Student: What are we starting from, and how does the binder sit?

Tutor: The target is a phage protein, possibly one domain of it, and the binder is an 88-residue minibinder. All structures and binding effects here are computed predictions, not measurements.

Student: Here are the sequences.

Target: MRVYIAGPMSGIPGFNRSEFHSAATLLSGDGHVVLNPAILPDGLEQREYMDICCAMIRCADGVYMLDGWENSAGARAENALAEKLGMVVMYQGDQFS

Starting binder: DEALEEFERLVLSGDAEELAKRFGPRDFREAVARFMRKKGFPPGTMRWFLKPAKRAAKKGMSDREWARFLRQMVRAMLKELRRLEAKQ

Here is the predicted structure of the unmutated complex.
């Protein structure tokens, strides 16, 4: 599947990039094509990050929601968008149960 | 076995509305597992259908919500099936 990773980035050291990269490694190991926003370079405006990430979501078959997404406005917006677009959503907390 | 054949026929025809009438959340989850194993889906792909189906079974959905969920799931399963067949 093509899978977009959503989760908290702003307000976390390194923008939580290590958690995104760890998830990307696991999902790639499962044979998915990973759309990982943590690969984007620093130095873009928030609007530009949102435009790129929305394009990634629209290309994905499913969204992988990292733990803590409920506390991130951006991740909550992406969760709502995935729901509106009728995408399959997987939660990091559900993967191990 | 008749349940699996009915499930497969409805998925392959894309008839999510009839599928929602005939399969409740628990029956759907069991049928998805059997269907995807029979088709040879990798476990990583199967999790993306089994885990959401398990979550849906716990939520208690209205008939309308269930039919909407099944439309999303059937669409995604058919897309992944076409990809699986293209690799063969």
């Amino acid at each position: 599947m093509r899978v977009y990773i959503a989760g908290p980035m702003s307000g976390i050291p390194g923008f939580n990039r290590s958690e995104f990269h760890s998830a990307a490694t696991l999902l790639s190991g499962d044979g998915h094509v990973v759309l990982n926003p943590a690969i984007l370079p620093d130095g873009l405006e928030q609007r530009e990050y949102m435009d790129i990430c929305c394009a990634m979501i629209r290309c994905a078959d499913g969204v992988y929601m990292l733990d803590g997404w409920e506390n991130s406005a951006g991740a909550r917006a992406e969760n709502a968008l995935a729901e509106k677009l009728g995408m399959v959503v997987m939660y990091q907390g559900d993967q191990f149960s | 076995d008749e349940a699996l054949e009915e499930f497969e026929r409805l998925v392959l025809s894309g008839d999510a509305e009839e599928l929602a009438k005939r399969f409740g959340p628990r029956d759907f989850r069991e049928a998805v597992a059997r269907f995807m194993r029979k088709k040879g889906f990798p476990p990583g792909t199967m999790r993306w259908f089994l885990k959401p189906a398990k979550r849906a079974a716990k939520k208690g959905m209205s008939d309308r919500e269930w039919a909407r969920f099944l439309r999303q799931m059937v669409r995604a399963m058919l897309k992944e099936l076409r990809r699986l067949e293209a690799k063969q």

Tutor: The binder docks through helices 4 and 5. On helix 4, W48 lies against the target's M1, V3, G62, V63, Y64, V88 and M90, a largely nonpolar patch, and hydrogen-bonds to its H32. The binder's R47 and R55 form salt bridges with target D30 and D94. From helix 5, K79 and R83 pair with target D61, while Q72 and R75 meet target G86 and L85.

Student: What happens with K51V?

Tutor: The modelled interface improves. On helix 4, the lysine rested against target M90 and hydrogen-bonded to the backbone of target D94 and S97. Valine gives up those bonds and sits against M90 and D94, while the binder's M73 gains contact with target V88. A compact nonpolar group probably suits the methionine better than a long, charged one. This mutant becomes the baseline.

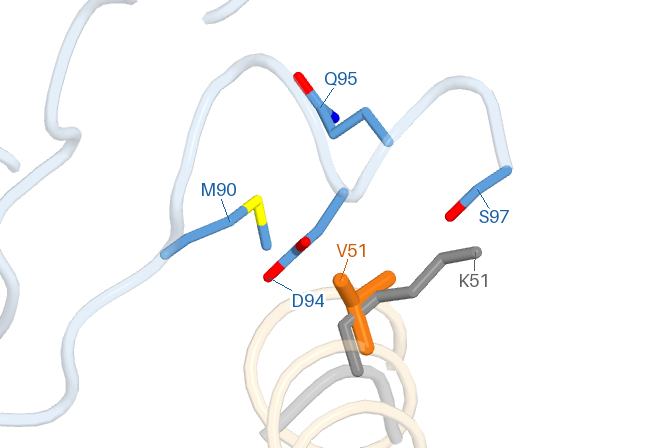
K51V beside target M90, D94, Q95 and S97, with the old side chain gray, the new one orange and target residues blue. Dashes in these pictures mark polar contacts in a single prediction; the text follows the consensus of the predictions, so the two can differ.

Student: How about E30A, W48F, K58R and E80Q together?

Tutor: Again the modelled interface improves, and all four carry forward. F48 fills much the same patch as tryptophan, leaving target Y64 and touching H32 without the hydrogen bond. On helix 5, Q80 stays against target M1 and replaces a likely repulsion from D61 with a hydrogen bond. The binder's F49 and P52 also gain nonpolar contacts. Its position 30, on helix 3, has no steady contact either way, and 58, on helix 4, only grazes target S97. Relieving the charge conflict may help, but no single swap can take the credit.

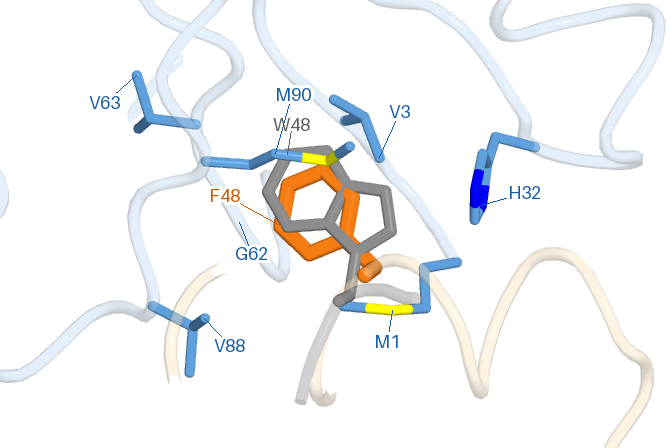
W48F among target M1, V3, H32, G62, V63, V88 and M90.

Student: What does T45S do?

Tutor: The modelled interface deteriorates, so T45 stays. Both side chains touch target M1 from helix 4. Serine lacks threonine's methyl group and may fit the methionine less snugly, though the contacts show no clear difference.

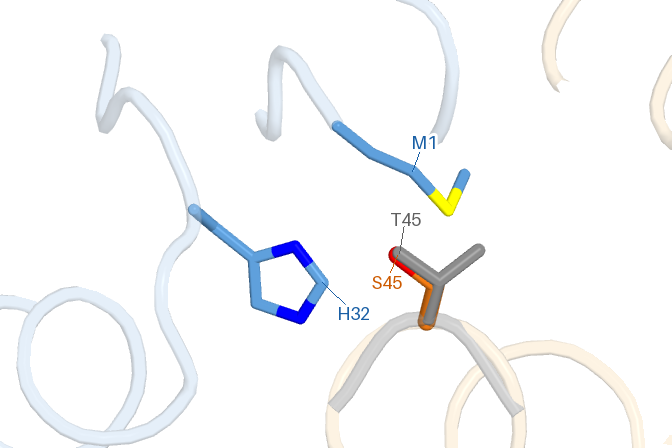
T45S with target M1 and H32.

Student: And K38R?

Tutor: The modelled interface is essentially unchanged. Neither residue makes steady contact with the target from this spot on helix 3. Elsewhere, the binder's Q72 loses a hydrogen bond to the backbone of target E83, at no evident cost. The baseline keeps K38.

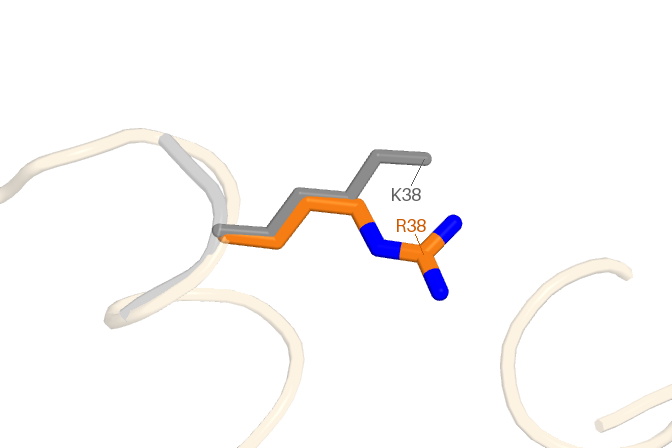
K38R, with no target residue near enough to draw.

Student: What about Q72A?

Tutor: With this swap the modelled interface improves. The glutamine on helix 5 made that bond to target E83 and leaned on target G86. Alanine keeps only the G86 contact, and the binder's F49 loses touch with target V88. Since contacts are lost, the gain needs another explanation: perhaps a small side chain lets the helix settle against the glycine-containing loop. A72 joins the baseline.

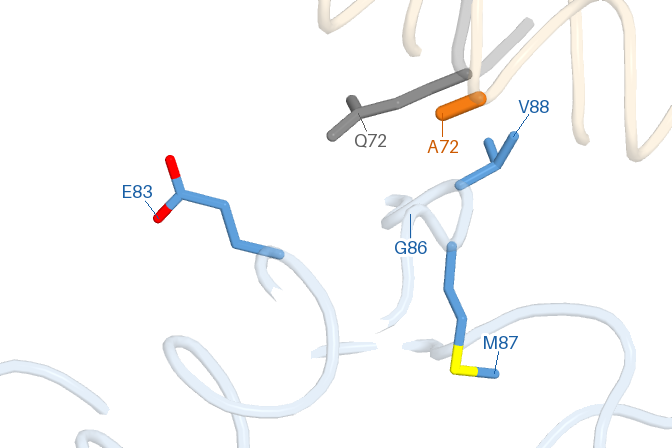
Q72A near target E83, G86, M87 and V88.

Student: How does R75Y fare?

Tutor: The modelled interface holds about level. Arginine on helix 5 hydrogen-bonds to the backbone of target L85, whereas tyrosine finds no steady partner. That bond seems to contribute little. R75 remains.

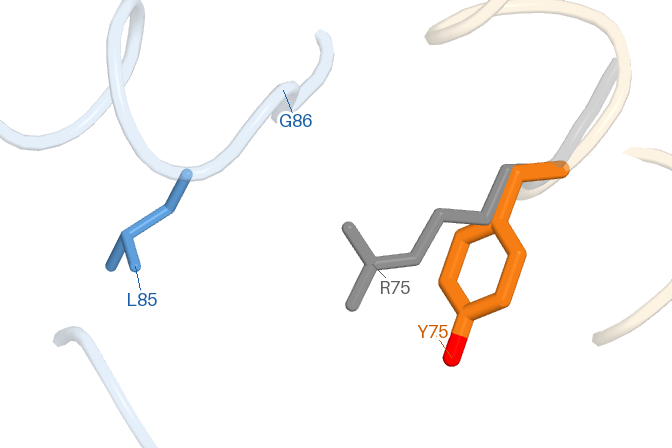
R75Y beside target L85 and G86.

Student: What follows from F48Q?

Tutor: The modelled interface deteriorates sharply, and no reliable docking emerges. Phenylalanine covered target M1, V3, H32, G62, V63, V88 and M90. A flexible, polar amide is presumably a poor substitute for a broad ring on such an oily surface. The baseline retains F48.

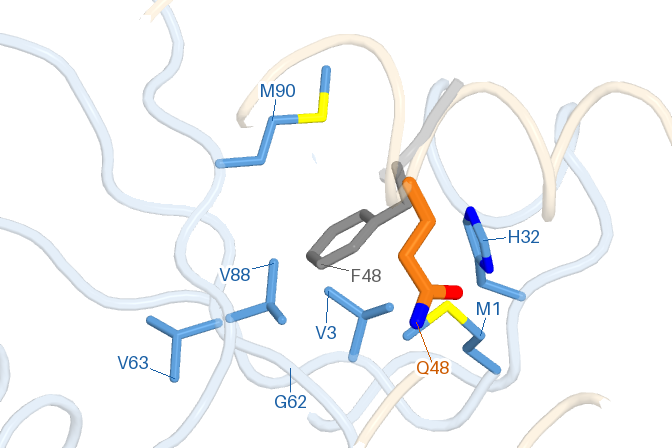
F48Q overlaid on the baseline's pose, with target M1, V3, H32, G62, V63, V88 and M90.

Student: And G44H?

Tutor: Here the modelled interface deteriorates greatly. The glycine on helix 4 hydrogen-bonds through its backbone to target H32. Histidine instead bonds to the backbone of target D30 and presses against D30, G31 and H32, while the binder's F48 loses its H32 contact. The added bulk probably disturbs a close approach that glycine allows, so G44 is kept.

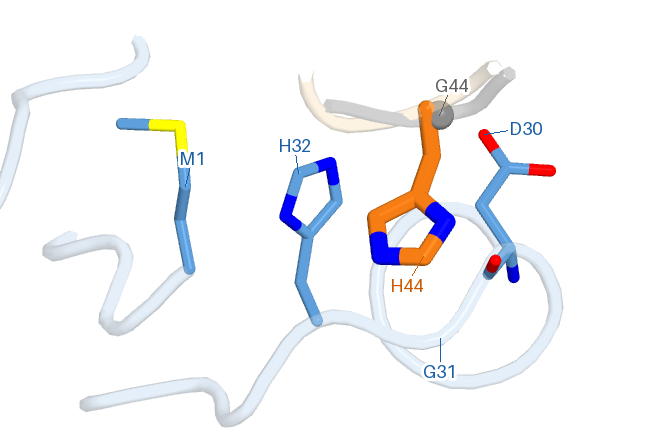
G44H with target M1, D30, G31 and H32.

Student: What does R47K bring?

Tutor: No real change in the modelled interface. Lysine preserves the salt bridge from helix 4 to target D30 and adds a contact with target M90. Either positive side chain appears adequate, and the baseline keeps arginine.

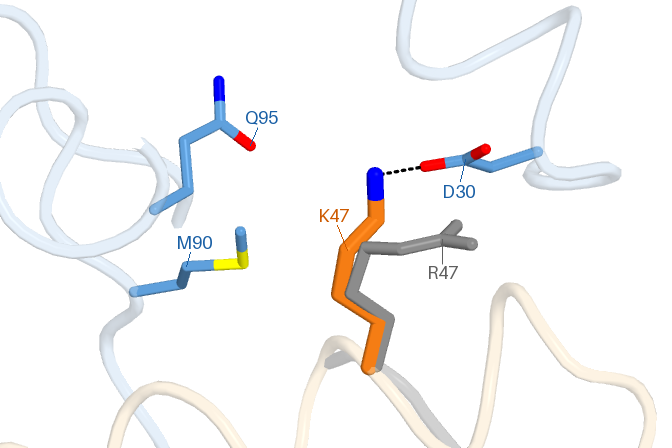
R47K near target D30, M90 and Q95.

Student: How about R83L in the binder?

Tutor: The modelled interface stays much as it is. On helix 5, arginine pairs with target D61 but also lies near the positive target R2. Leucine engages neither, and the binder's K79 now sits near R2. Attraction and repulsion may roughly cancel here. The swap is not carried forward.

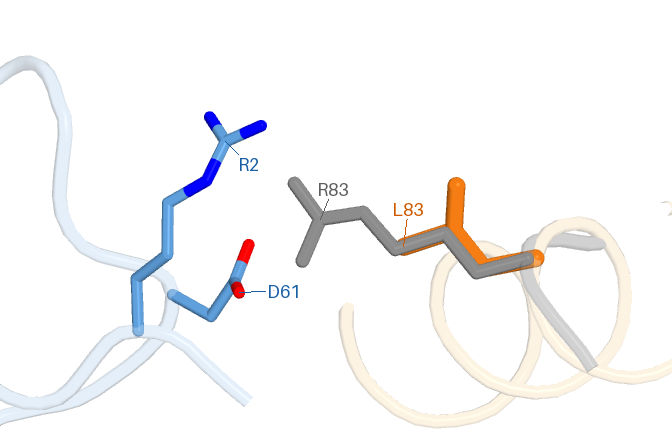
The binder's R83L beside target R2 and D61.

Student: What if V51H, A72H, Q80K and R83Q come together?

Tutor: The modelled interface deteriorates heavily, leaving no dependable pose. In the baseline, V51 touches target M90 and D94, A72 touches G86, Q80 meets M1 and D61, and R83 pairs with D61. Histidines could crowd the places held by small residues, but the swaps cannot be judged separately. None is kept.

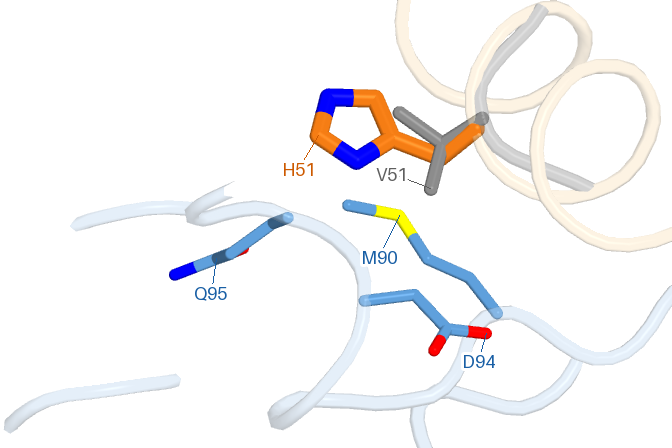
V51H with target M90, D94 and Q95.

Student: And G44S, F49L, P52K and K54H as a set?

Tutor: This brings a large deterioration in the modelled interface, with the binder's placement uncertain. All four lie on helix 4, where G44 bonded to target H32, F49 touched M1, P52 touched V88 and M90, and K54 bonded to the S97 backbone. Crowding at 44 or a charge against the nonpolar patch at 52 could be responsible, though neither is isolated. The baseline stands.

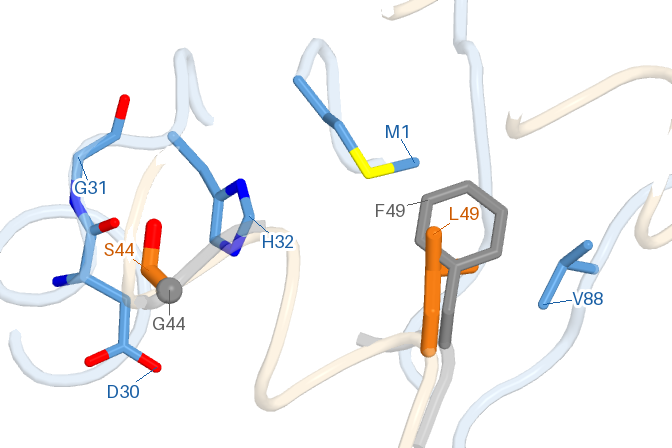
G44S and F49L overlaid on the baseline's pose, with target M1, D30, G31, H32 and V88.

Student: What about R29H, P43E, F49L and R75K?

Tutor: The modelled interface is about the same, so the baseline is too. Binder positions 29, on helix 3, and 43, on helix 4, have no steady contacts before or after. L49 keeps target M1 and adds V88, and K75 preserves the bond to the L85 backbone. Elsewhere contacts shuffle: the binder's F48 trades target V88 for Y64, A72 gains neighbours, and K54 and Q80 each lose an interaction. Leucine at 49 is tolerated in this company, suggesting it does not explain the previous mutant on its own.

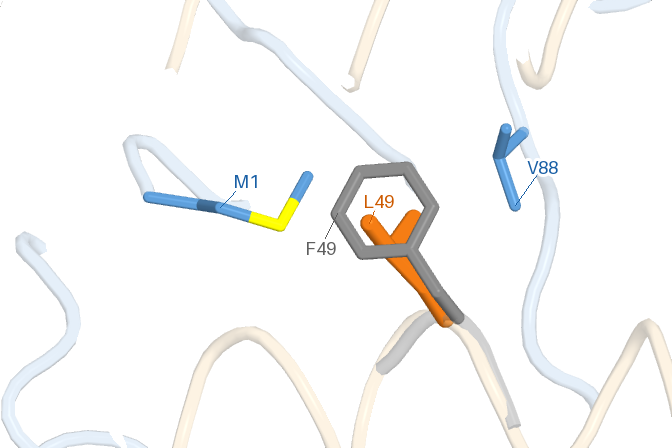
F49L beside target M1 and V88.

Student: How does A72L turn out?

Tutor: The modelled interface deteriorates, and alanine stays. Leucine reaches beyond target G86 to M87 and V88, yet touching more does not help. Alanine beats both polar glutamine and nonpolar leucine, which suggests that small size is what counts against this loop.

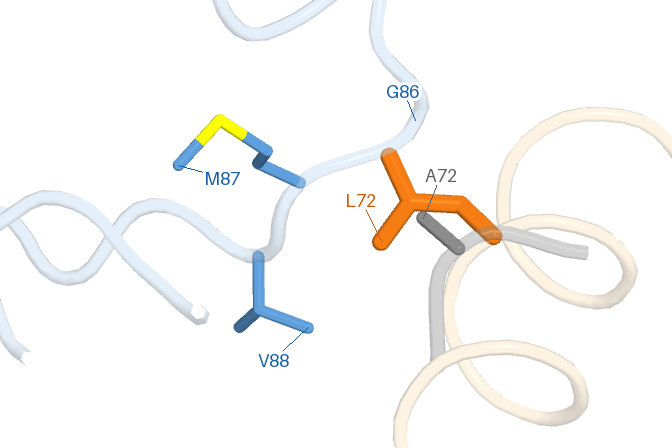
A72L near target G86, M87 and V88.

Student: And R75W?

Tutor: It leaves the modelled interface roughly where it is. Like tyrosine, tryptophan drops the bond to the target's L85 backbone without gaining a steady contact. The position looks permissive, and R75 is retained.

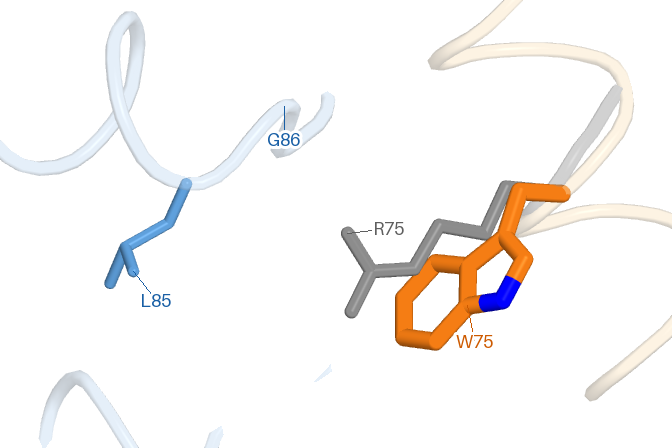
R75W with target L85 and G86.

Student: What happens with F48H?

Tutor: The modelled interface deteriorates severely, and no trustworthy pose remains. Histidine is a ring, but smaller and more polar than phenylalanine. Taken with glutamine, it suggests that the patch around target V3, V88 and M90 needs a large hydrophobic face. F48 stays.

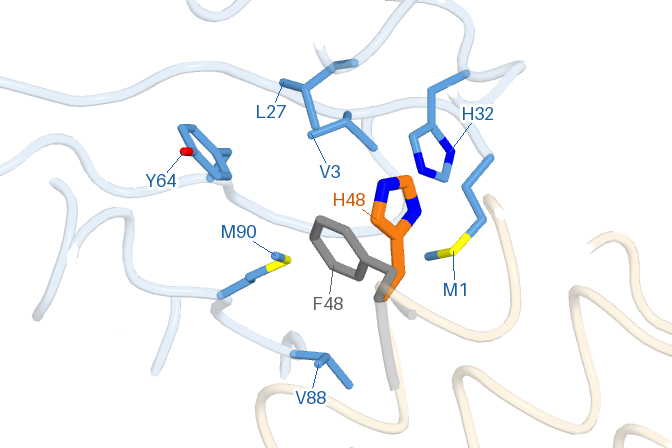
F48H overlaid on the baseline's pose, with target M1, V3, L27, H32, Y64, V88 and M90.

Student: What about D1S?

Tutor: The modelled interface hardly moves. This residue begins the binder's chain, in a loop, and neither version has steady contact with the target. The baseline keeps D1.

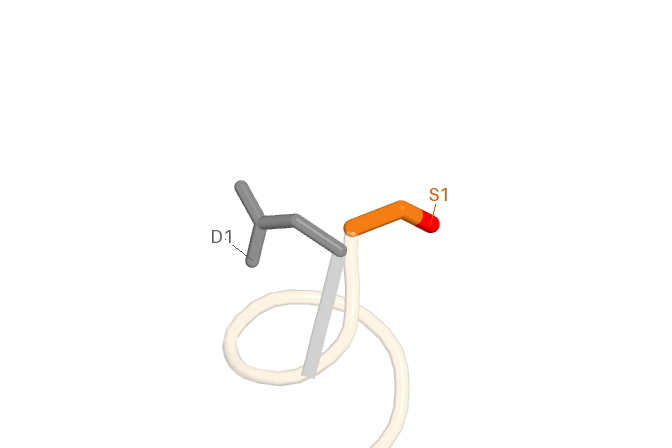
D1S, with no target residue within drawing range.

Student: And R68H?

Tutor: The modelled interface comes out comparable. Arginine on helix 5 forms a salt bridge with target E83; histidine instead rests against that residue and hydrogen-bonds to its backbone. One interaction may offset the other, and R68 remains.

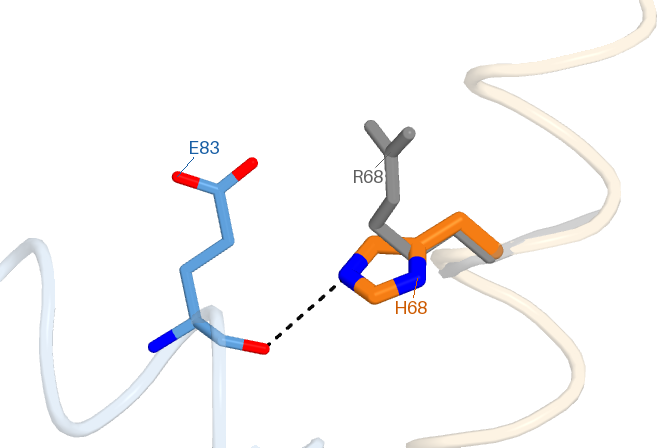
R68H beside target E83.

Student: How do T45L, F48V, R55V and R83E fare together?

Tutor: The modelled interface deteriorates dramatically, with no credible docking. Previously, T45 touched target M1, F48 covered the nonpolar patch, R55 met target Y91 and D94, and R83 paired with target D61. The mutant shrinks the central side chain, removes the charges behind those salt bridges and puts an acid where it could repel D61. Losing F48 is a likely contributor, but the blame cannot be divided. None carries forward.

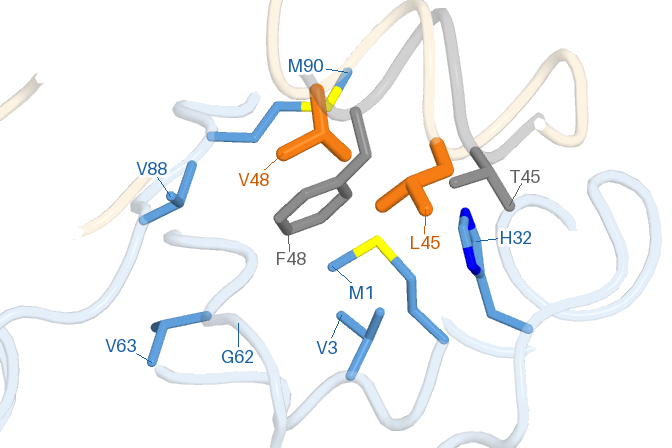
F48V and T45L overlaid on the baseline's pose, with target M1, V3, H32, G62, V63, V88 and M90.

Student: Which design is best overall?

Tutor: The baseline carrying E30A, W48F, K51V, K58R, Q72A and E80Q. Its modelled interface improves greatly on the start and is predicted with confidence.

Final binder: DEALEEFERLVLSGDAEELAKRFGPRDFRAAVARFMRKKGFPPGTMRFFLVPAKRAARKGMSDREWARFLRAMVRAMLKQLRRLEAKQ

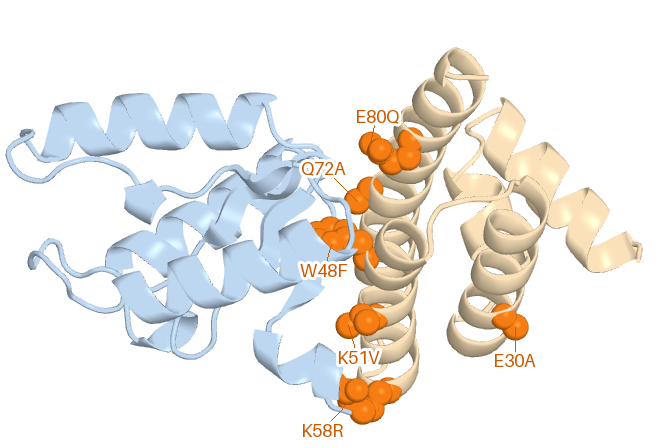
The final complex, with the target pale blue, the binder pale orange and side chains that differ from the start as orange spheres.

Student: So what does this target want from a binder?

Tutor: The predictions favor a large hydrophobic ring at binder position 48, covering the patch around target M1, V3, V88 and M90. Around it they favor glycine at 44 for a close approach to target H32, threonine over serine at 45, and compact, nonpolar valine at 51. On helix 5 they favor a small residue at 72, against target G86.

At the rim, the preferred design offers positive side chains to the target's acids: R47 to D30, R55 and R58 to D94, and K79 to D61, with neutral Q80 also bonding to D61. These are less firmly established, since most are never swapped alone. Binder positions 68, 75 and 83 tolerate the single swaps tried, and lysine serves at 47.

Above all, the predictions argue against polar replacements at 48 and added bulk at 44 or 72, even when that bulk makes more contacts.